Client: The target is a PRC-barrel domain-containing protein from Cyanophyceae.

Target sequence: MALYKLDEYYPNYQNDIFDGYDIKNFDVYAQDDKVGSVTNIMIDDDAHFRYFIVDTGFWVFGKKILLPVGMARIDYENKRVYVPVLTKQQVEDLPEFTEDLAIDNDYEERVRGVYRPYTTAPNIGFMYAADIYNYRQEPYFYALNDLNLRRYEDRFRAKRNHSRADLL

Starting minibinder: NPDAERQRELLAEMRRIVAEGSPALIAEFYALSDETRRVFEAATEESDDEADLQAYYDLGWENVLLRVELARQHQ

A model of the two together, with the target as the first chain:
Amino acid sequence: MALYKLDEYYPNYQNDIFDGYDIKNFDVYAQDDKVGSVTNIMIDDDAHFRYFIVDTGFWVFGKKILLPVGMARIDYENKRVYVPVLTKQQVEDLPEFTEDLAIDNDYEERVRGVYRPYTTAPNIGFMYAADIYNYRQEPYFYALNDLNLRRYEDRFRAKRNHSRADLL
Amino acid sequence: NPDAERQRELLAEMRRIVAEGSPALIAEFYALSDETRRVFEAATEESDDEADLQAYYDLGWENVLLRVELARQHQ
């Protein structure tokens, strides 16, 4: 499944989808430590939000990382994103995201591997098909637990479908 | 409509779990099968009351916090 950056896929997303708001530049906190800020959102082919792109700044050499959307709690009033699963050490362990990197299943699994111990309660593990990953199989990573993001996602999909209908 | 009555019962149970907020109830809810939880999600999405959707999302976040705490206790 292909991933796209929201601001490249839909350049006017801030006004059309987010009502002039944005989560870009929100500070990201791993527990009590600021570890970076949001720079973009990754979406899939079905216009679902999948990852925040986080710029860690100078303390990890400007490394950008992917944060699965289900692992984040957004505080819109204080413009912060909380990620209780992450520690500063785990930020160092996350694979670097670069703009020219082809995101494939192996890369995404390396990202998920850092978070996975904190998304599975003591229970039977789960498996996914190696060739066909289904984000709905891992709702902890990708289920939106945020009413505003759900509304933005629904609005984005409605706008996308309308534009496709206009082209026919 | 029997399906509508079942949906109201599911939503009432979800709201009870959220209102009590106990780790044991949250863990029990997320021990249900994915299929069973999807029935609760569908009932929530069909609800006319946005508070039901907000409650379901709060429950999901509380479960994230619970799993983080449990994982750290076992490290």

Consultant: All structures and binding changes here are computer predictions, not laboratory measurements.

Client: What does Q75N do to the binder?

Consultant: It is predicted to impair binding. The binder's Gln75, in the terminal loop, only grazes the target's Tyr118, so its contacts hardly explain why a shorter amide leaves the mutant without a reliable placement.

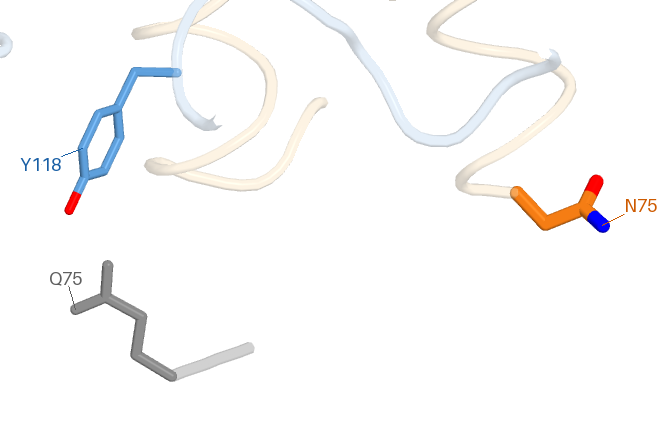
Q75N overlaid on the earlier pose near Tyr118, with the old side chain gray, the new one orange and target residues blue. Here and below, any dashes link polar atoms that lie close in one sampled model; the discussion ignores those that don't recur across predictions.

Client: What about Q54F, W61I and R67L in helix 3?

Consultant: That mutant is far less likely to bind, by the model. The binder's Gln54 skims the target's Leu147, Trp61 covers target residues Met71 to Arg73 and Pro84, and Arg67 hydrogen-bonds to the target's Thr119 backbone. Leucine cannot make that bond, but without a dependable pose the blame stays shared.

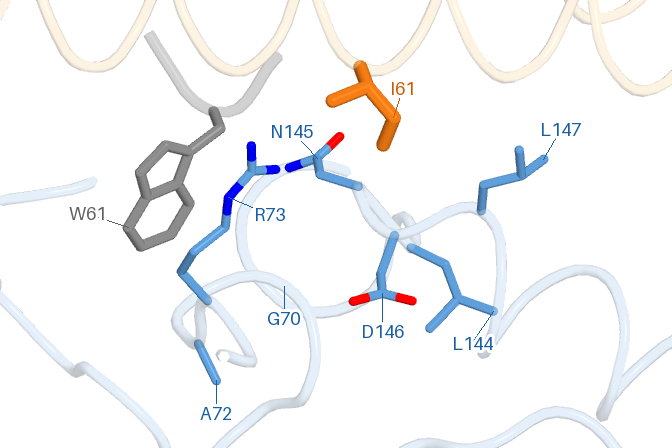
W61I overlaid on the earlier pose near the target's Ala72, Arg73 and Asn145.

Client: And Q54E?

Consultant: Affinity is expected to fall sharply, and no clear pose emerges. A negative charge may be unwelcome beside the target's nonpolar Leu147, though the original contact is too faint to establish that.

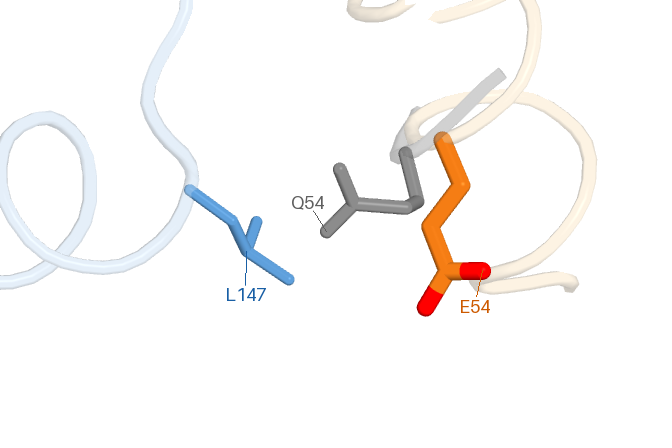
Q54E overlaid on the earlier pose beside the target's Leu147.

Client: How do L53Y, D58T and R67L fare?

Consultant: They give a poorer predicted binder, of uncertain placement. Leu53, which rests on the target's Leu147, grows bulkier, Asp58 gives up the charge that pairs with the target's Arg73, and Arg67 loses its hydrogen-bonding group. Any of these could matter.

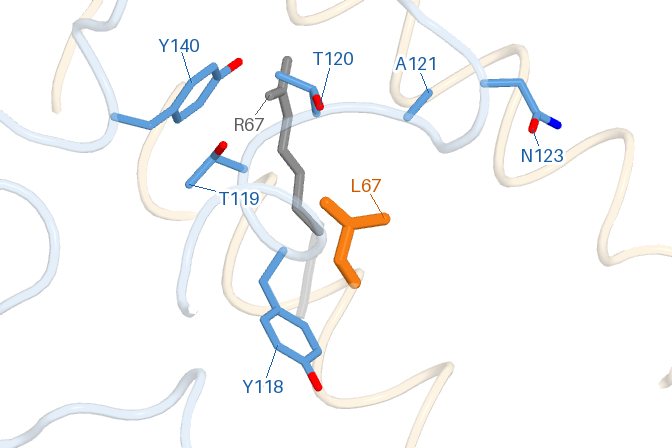
R67L with the target's Tyr118 to Ala121 and Tyr140.

Client: What about Q54F alone?

Consultant: It is predicted to impair binding severely, so it could account for the earlier loss alongside W61I and R67L. Neither an acid nor an aromatic ring yields a credible pose here, which glutamine's light touch on the target's Leu147 does not explain.

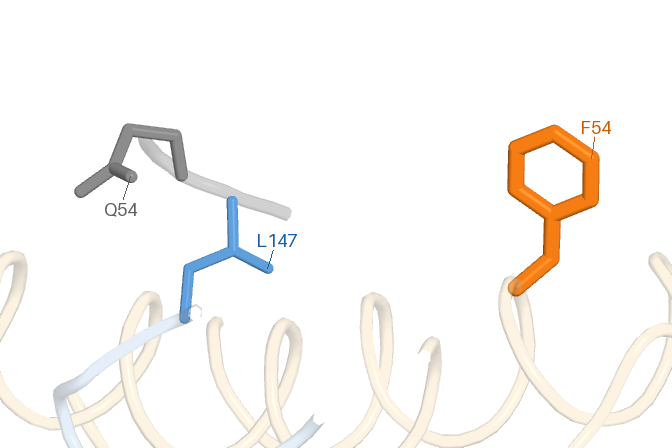
Q54F overlaid on the earlier pose beside the target's Leu147.

Client: And D58N with L65N and R72D?

Consultant: Together they are expected to reduce affinity greatly, with the pose unresolved. Asn58 cannot form a salt bridge with the target's Arg73, and Asn65 replaces a nonpolar contact on the target's Pro84. Asp72 lacks the donor that arginine offers that proline's backbone.

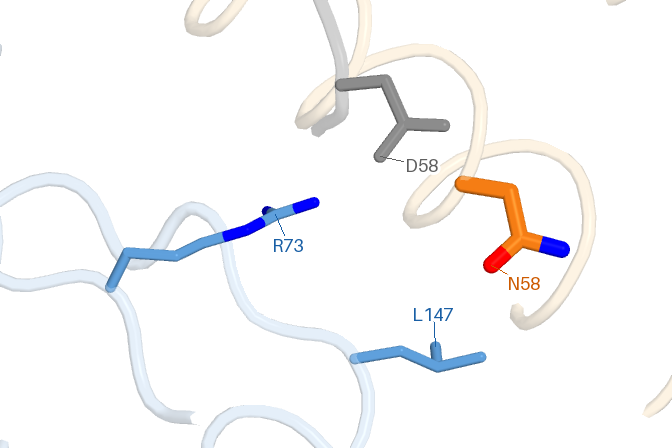
D58N overlaid on the earlier pose near the target's Arg73 and Leu147.

Client: What happens with W61D?

Consultant: It is predicted to improve binding and becomes the running best. Tryptophan's broad contact gives way to a salt bridge with the target's Arg73, plausibly a worthwhile trade here. Elsewhere, the binder's Tyr30 reaches the target's Thr120 and its Arg38 no longer lies near the like-charged target Arg136, although its Glu45 loses a salt bridge to the target's Arg150.

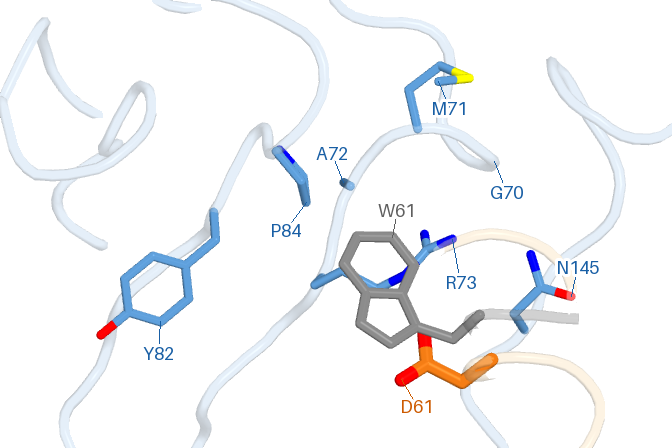
W61D with the target's Met71, Ala72, Arg73 and Pro84.

Client: And adding G60K?

Consultant: The mutant is less likely to bind, by the model. Glycine just brushes the target's Asn145, whereas lysine hydrogen-bonds to the target's Gly70 backbone and lies against Tyr140. The binder shifts, and its Tyr30, Ser33 and Arg37 lose contacts, perhaps outweighing the new ones.

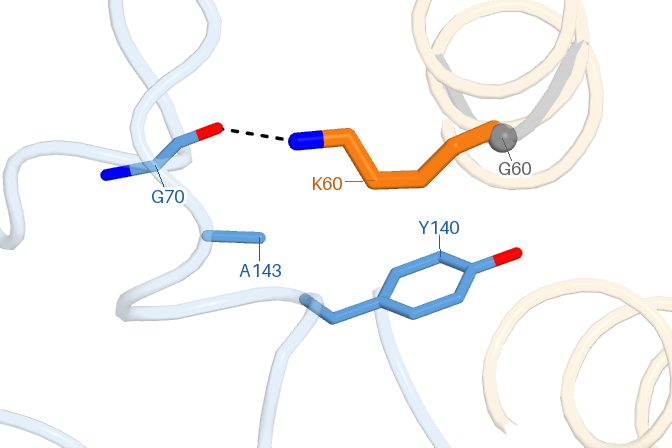
G60K near the target's Gly70, Tyr140 and Ala143, with the old binder overlaid on the new pose.

Client: What about R37N, L53F and V64L?

Consultant: Predicted affinity drops steeply, and no convincing pose remains. Arg37, in helix 2, lies along the target's Pro139 and Tyr140 and hydrogen-bonds to Asn145, a reach asparagine probably lacks. The other mutations add bulk by the target's Leu147, Arg73 and Tyr140, and the effects cannot be separated.

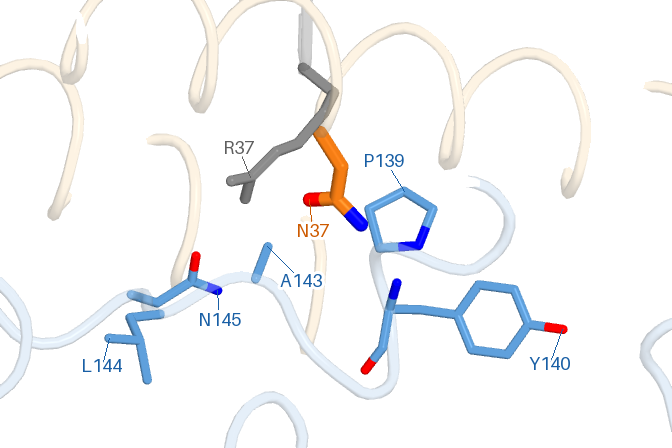
R37N with the target's Pro139, Tyr140 and Asn145.

Client: And E50I with L65Y?

Consultant: This is a much poorer predicted binder, with no trustworthy pose. Isoleucine cannot keep Glu50's salt bridge to the target's Arg151, and tyrosine may be too large where Leu65 meets the target's Arg73 and Pro84.

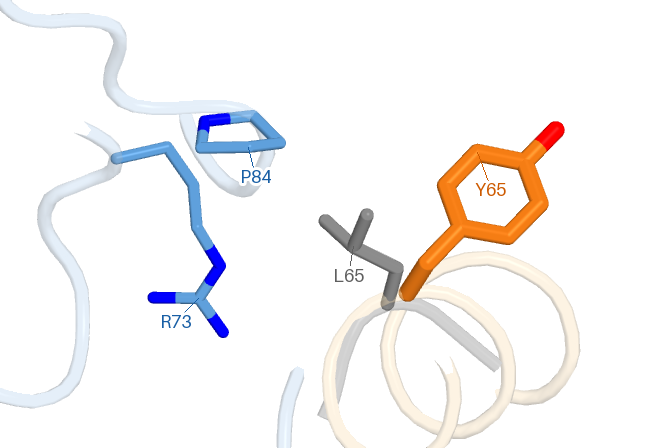
L65Y overlaid on the earlier pose near the target's Arg73 and Pro84.

Client: How does E50D do?

Consultant: It is expected to enhance affinity, and joins W61D in the running best. The shorter acid keeps the salt bridge to the target's Arg151, while the binder's Tyr57 gains contact with the target's Leu144. Aspartate may let helix 3 settle more snugly.

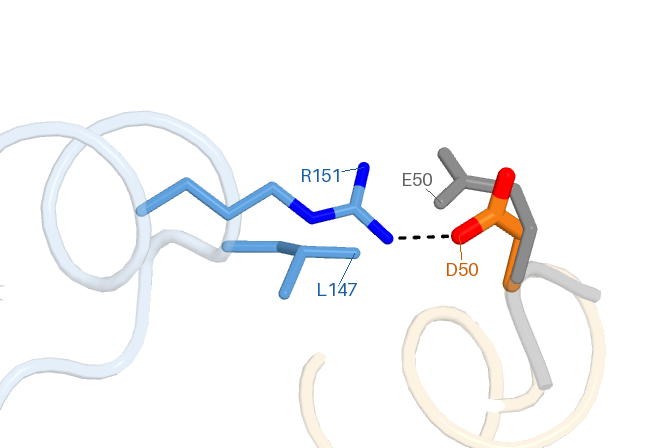
E50D with the target's Leu147 and Arg151.

Client: What about R37K, N63K and V68I?

Consultant: By the model, binding becomes far less likely, and the placement is unclear. Arg37 leans on the target's Tyr140, Asn63 skirts it, and Val68 meets the target's Val85. Lysine keeps arginine's charge but not its flat tip, and isoleucine adds bulk, but no single cause stands out.

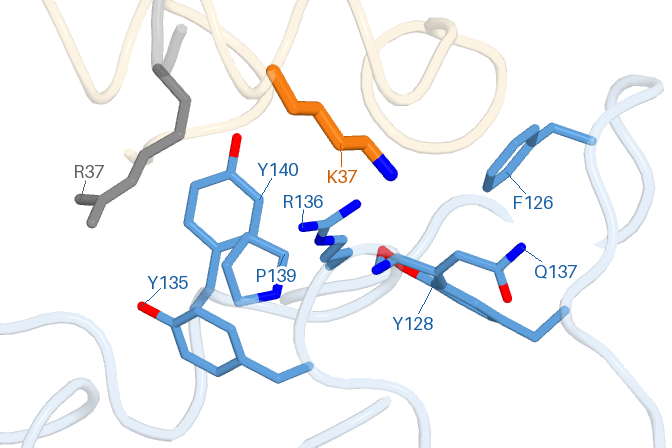
R37K overlaid on the earlier pose near the target's Arg136, Pro139 and Tyr140.

Client: And R67N?

Consultant: It is predicted to impair binding badly, leaving no firm pose. Arg67 hydrogen-bonds to the target's Thr119 backbone and to Tyr140, against which it also rests. Asparagine is polar but probably too short, and both mutants carrying leucine here lose ground too.

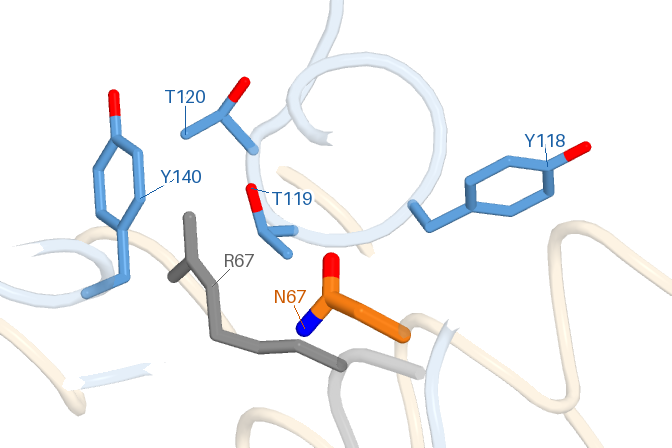
R67N with the target's Thr119, Thr120 and Tyr140.

Client: What does G60K do together with V64F?

Consultant: The pair makes a better predicted binder, and both carry forward. Lys60 now hydrogen-bonds to the target's Asn145 and touches Ala143 and Leu144. Where valine meets the target's Tyr140, Phe64 instead spreads over Met71, Arg73, Pro84 and Val85, a largely nonpolar patch suited to a ring. Since G60K alone is unfavorable earlier, Phe64 may help seat it, though Asp50 is also new since then.

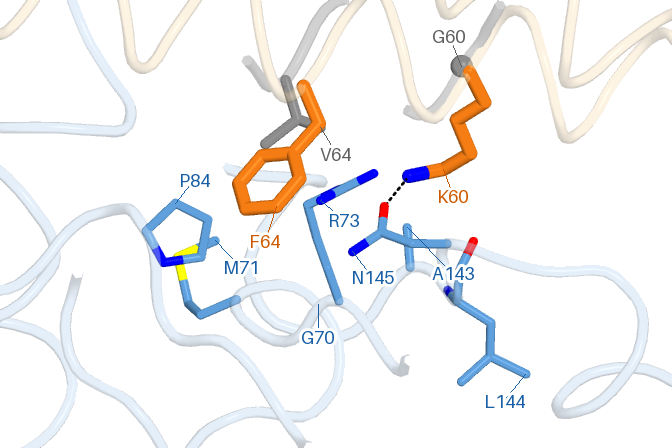
V64F and G60K with the target's Met71, Arg73, Pro84, Ala143 and Asn145.

Client: And Y30H, Y57V and K60V?

Consultant: They are expected to reduce affinity markedly. His30 stays against the target's Thr120 and Ala121 but loses tyrosine's backbone hydrogen bond. Val57 retains only the target's Leu147, dropping Asn145, Asp146 and Arg150, and Val60 cannot hydrogen-bond to Asn145. New bonds from the binder's Arg37 and Thr44 apparently fail to compensate.

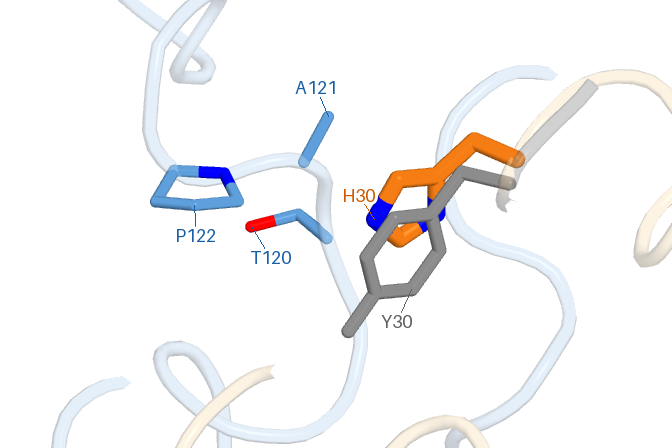
Y30H with the target's Thr120, Ala121 and Pro122.

Client: What about D34E, A55L and D61W?

Consultant: The model finds this mutant more likely to bind, so it becomes the running best. Glu34 loses aspartate's hydrogen bond to the target's Tyr140, and position 55 makes no lasting contact either way. The restored Trp61 covers the target's Ala72, Arg73, Pro84 and Asn145, while the binder's Asp58 takes up the Arg73 salt bridge. Tryptophan may suit its new neighbors Lys60 and Phe64, but its contribution is not isolated.

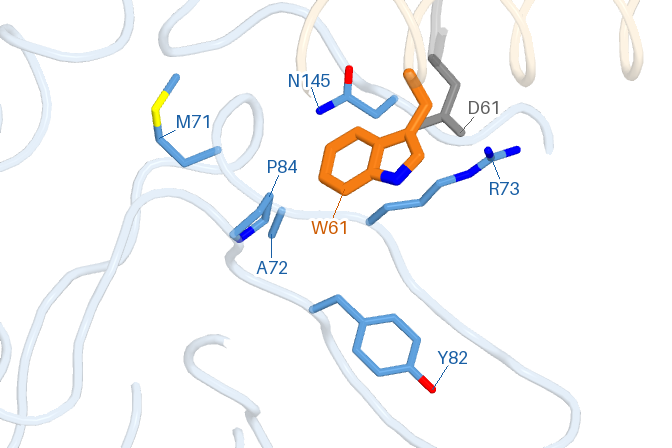
D61W with the target's Ala72, Arg73, Pro84 and Asn145.

Client: And Y57N, D58W and W61D?

Consultant: Predicted binding suffers heavily, with no settled pose. Asn57 lacks the ring that spans the target's Asn145 to Leu147 and Arg150, while the acid and tryptophan beside the target's Arg73 swap places. W61D is favorable earlier, so its companions or the changed surroundings probably matter.

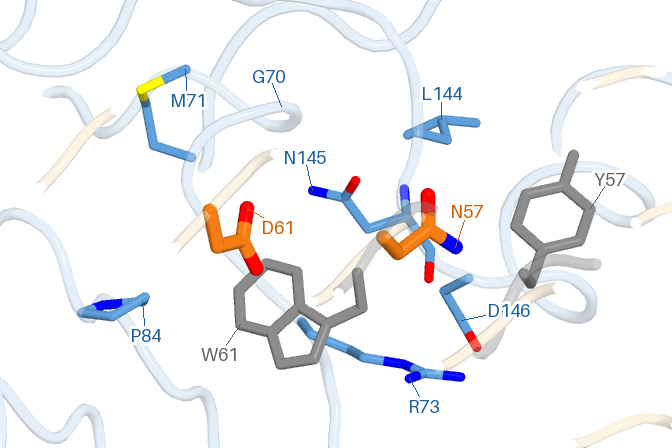
W61D and Y57N overlaid on the earlier pose near the target's Arg73, Pro84 and Asn145.

Client: Which design is best overall?

Consultant: The one carrying D34E, E50D, A55L, G60K and V64F, with Trp61 restored. It is a far better predicted binder than the start, and its interface is confidently modelled.

Final sequence: NPDAERQRELLAEMRRIVAEGSPALIAEFYALSEETRRVFEAATEESDDDADLQLYYDLKWENFLLRVELARQHQ

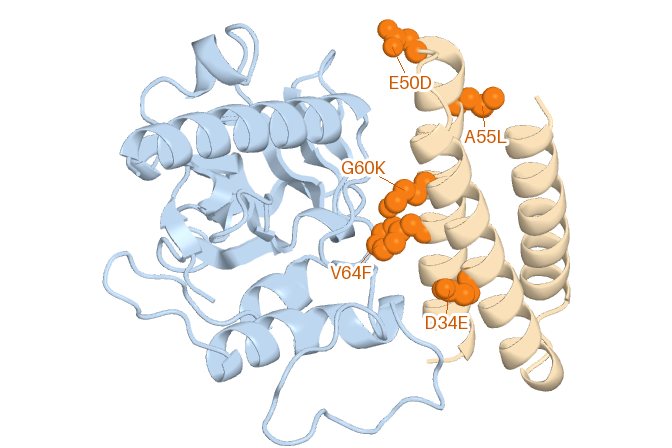
The final complex, with the target pale blue, the binder pale orange and side chains that differ from the start as orange spheres.

Client: So what does this target want from a binder?

Consultant: The predictions favor a helix 3 with acids at 50 and 58 facing the target's Arg151 and Arg73, and rings at 57, 61 and 64 covering the surfaces around the target's Leu147 and Pro84. Aspartate can also serve at 61, depending on context. Aliphatic Leu53, Leu65 and Val68 complete the nonpolar contact.

Long hydrogen-bond donors suit the target's loops: binder Arg67 for Thr119 and Tyr140, Arg72 for the Pro84 and Val85 backbone, and Lys60 for Ala143 and Asn145, when accompanied by Phe64. From helix 2, Tyr30 holds the target's Thr120 and Arg37 lies along Pro139 and Tyr140.

The predictions argue against glutamate or phenylalanine in place of Gln54, and against shortening Arg67 or Gln75. Replacing Arg37 or Tyr57, or enlarging Leu53 or Leu65, also looks unfavorable, though that evidence comes only from combined mutations.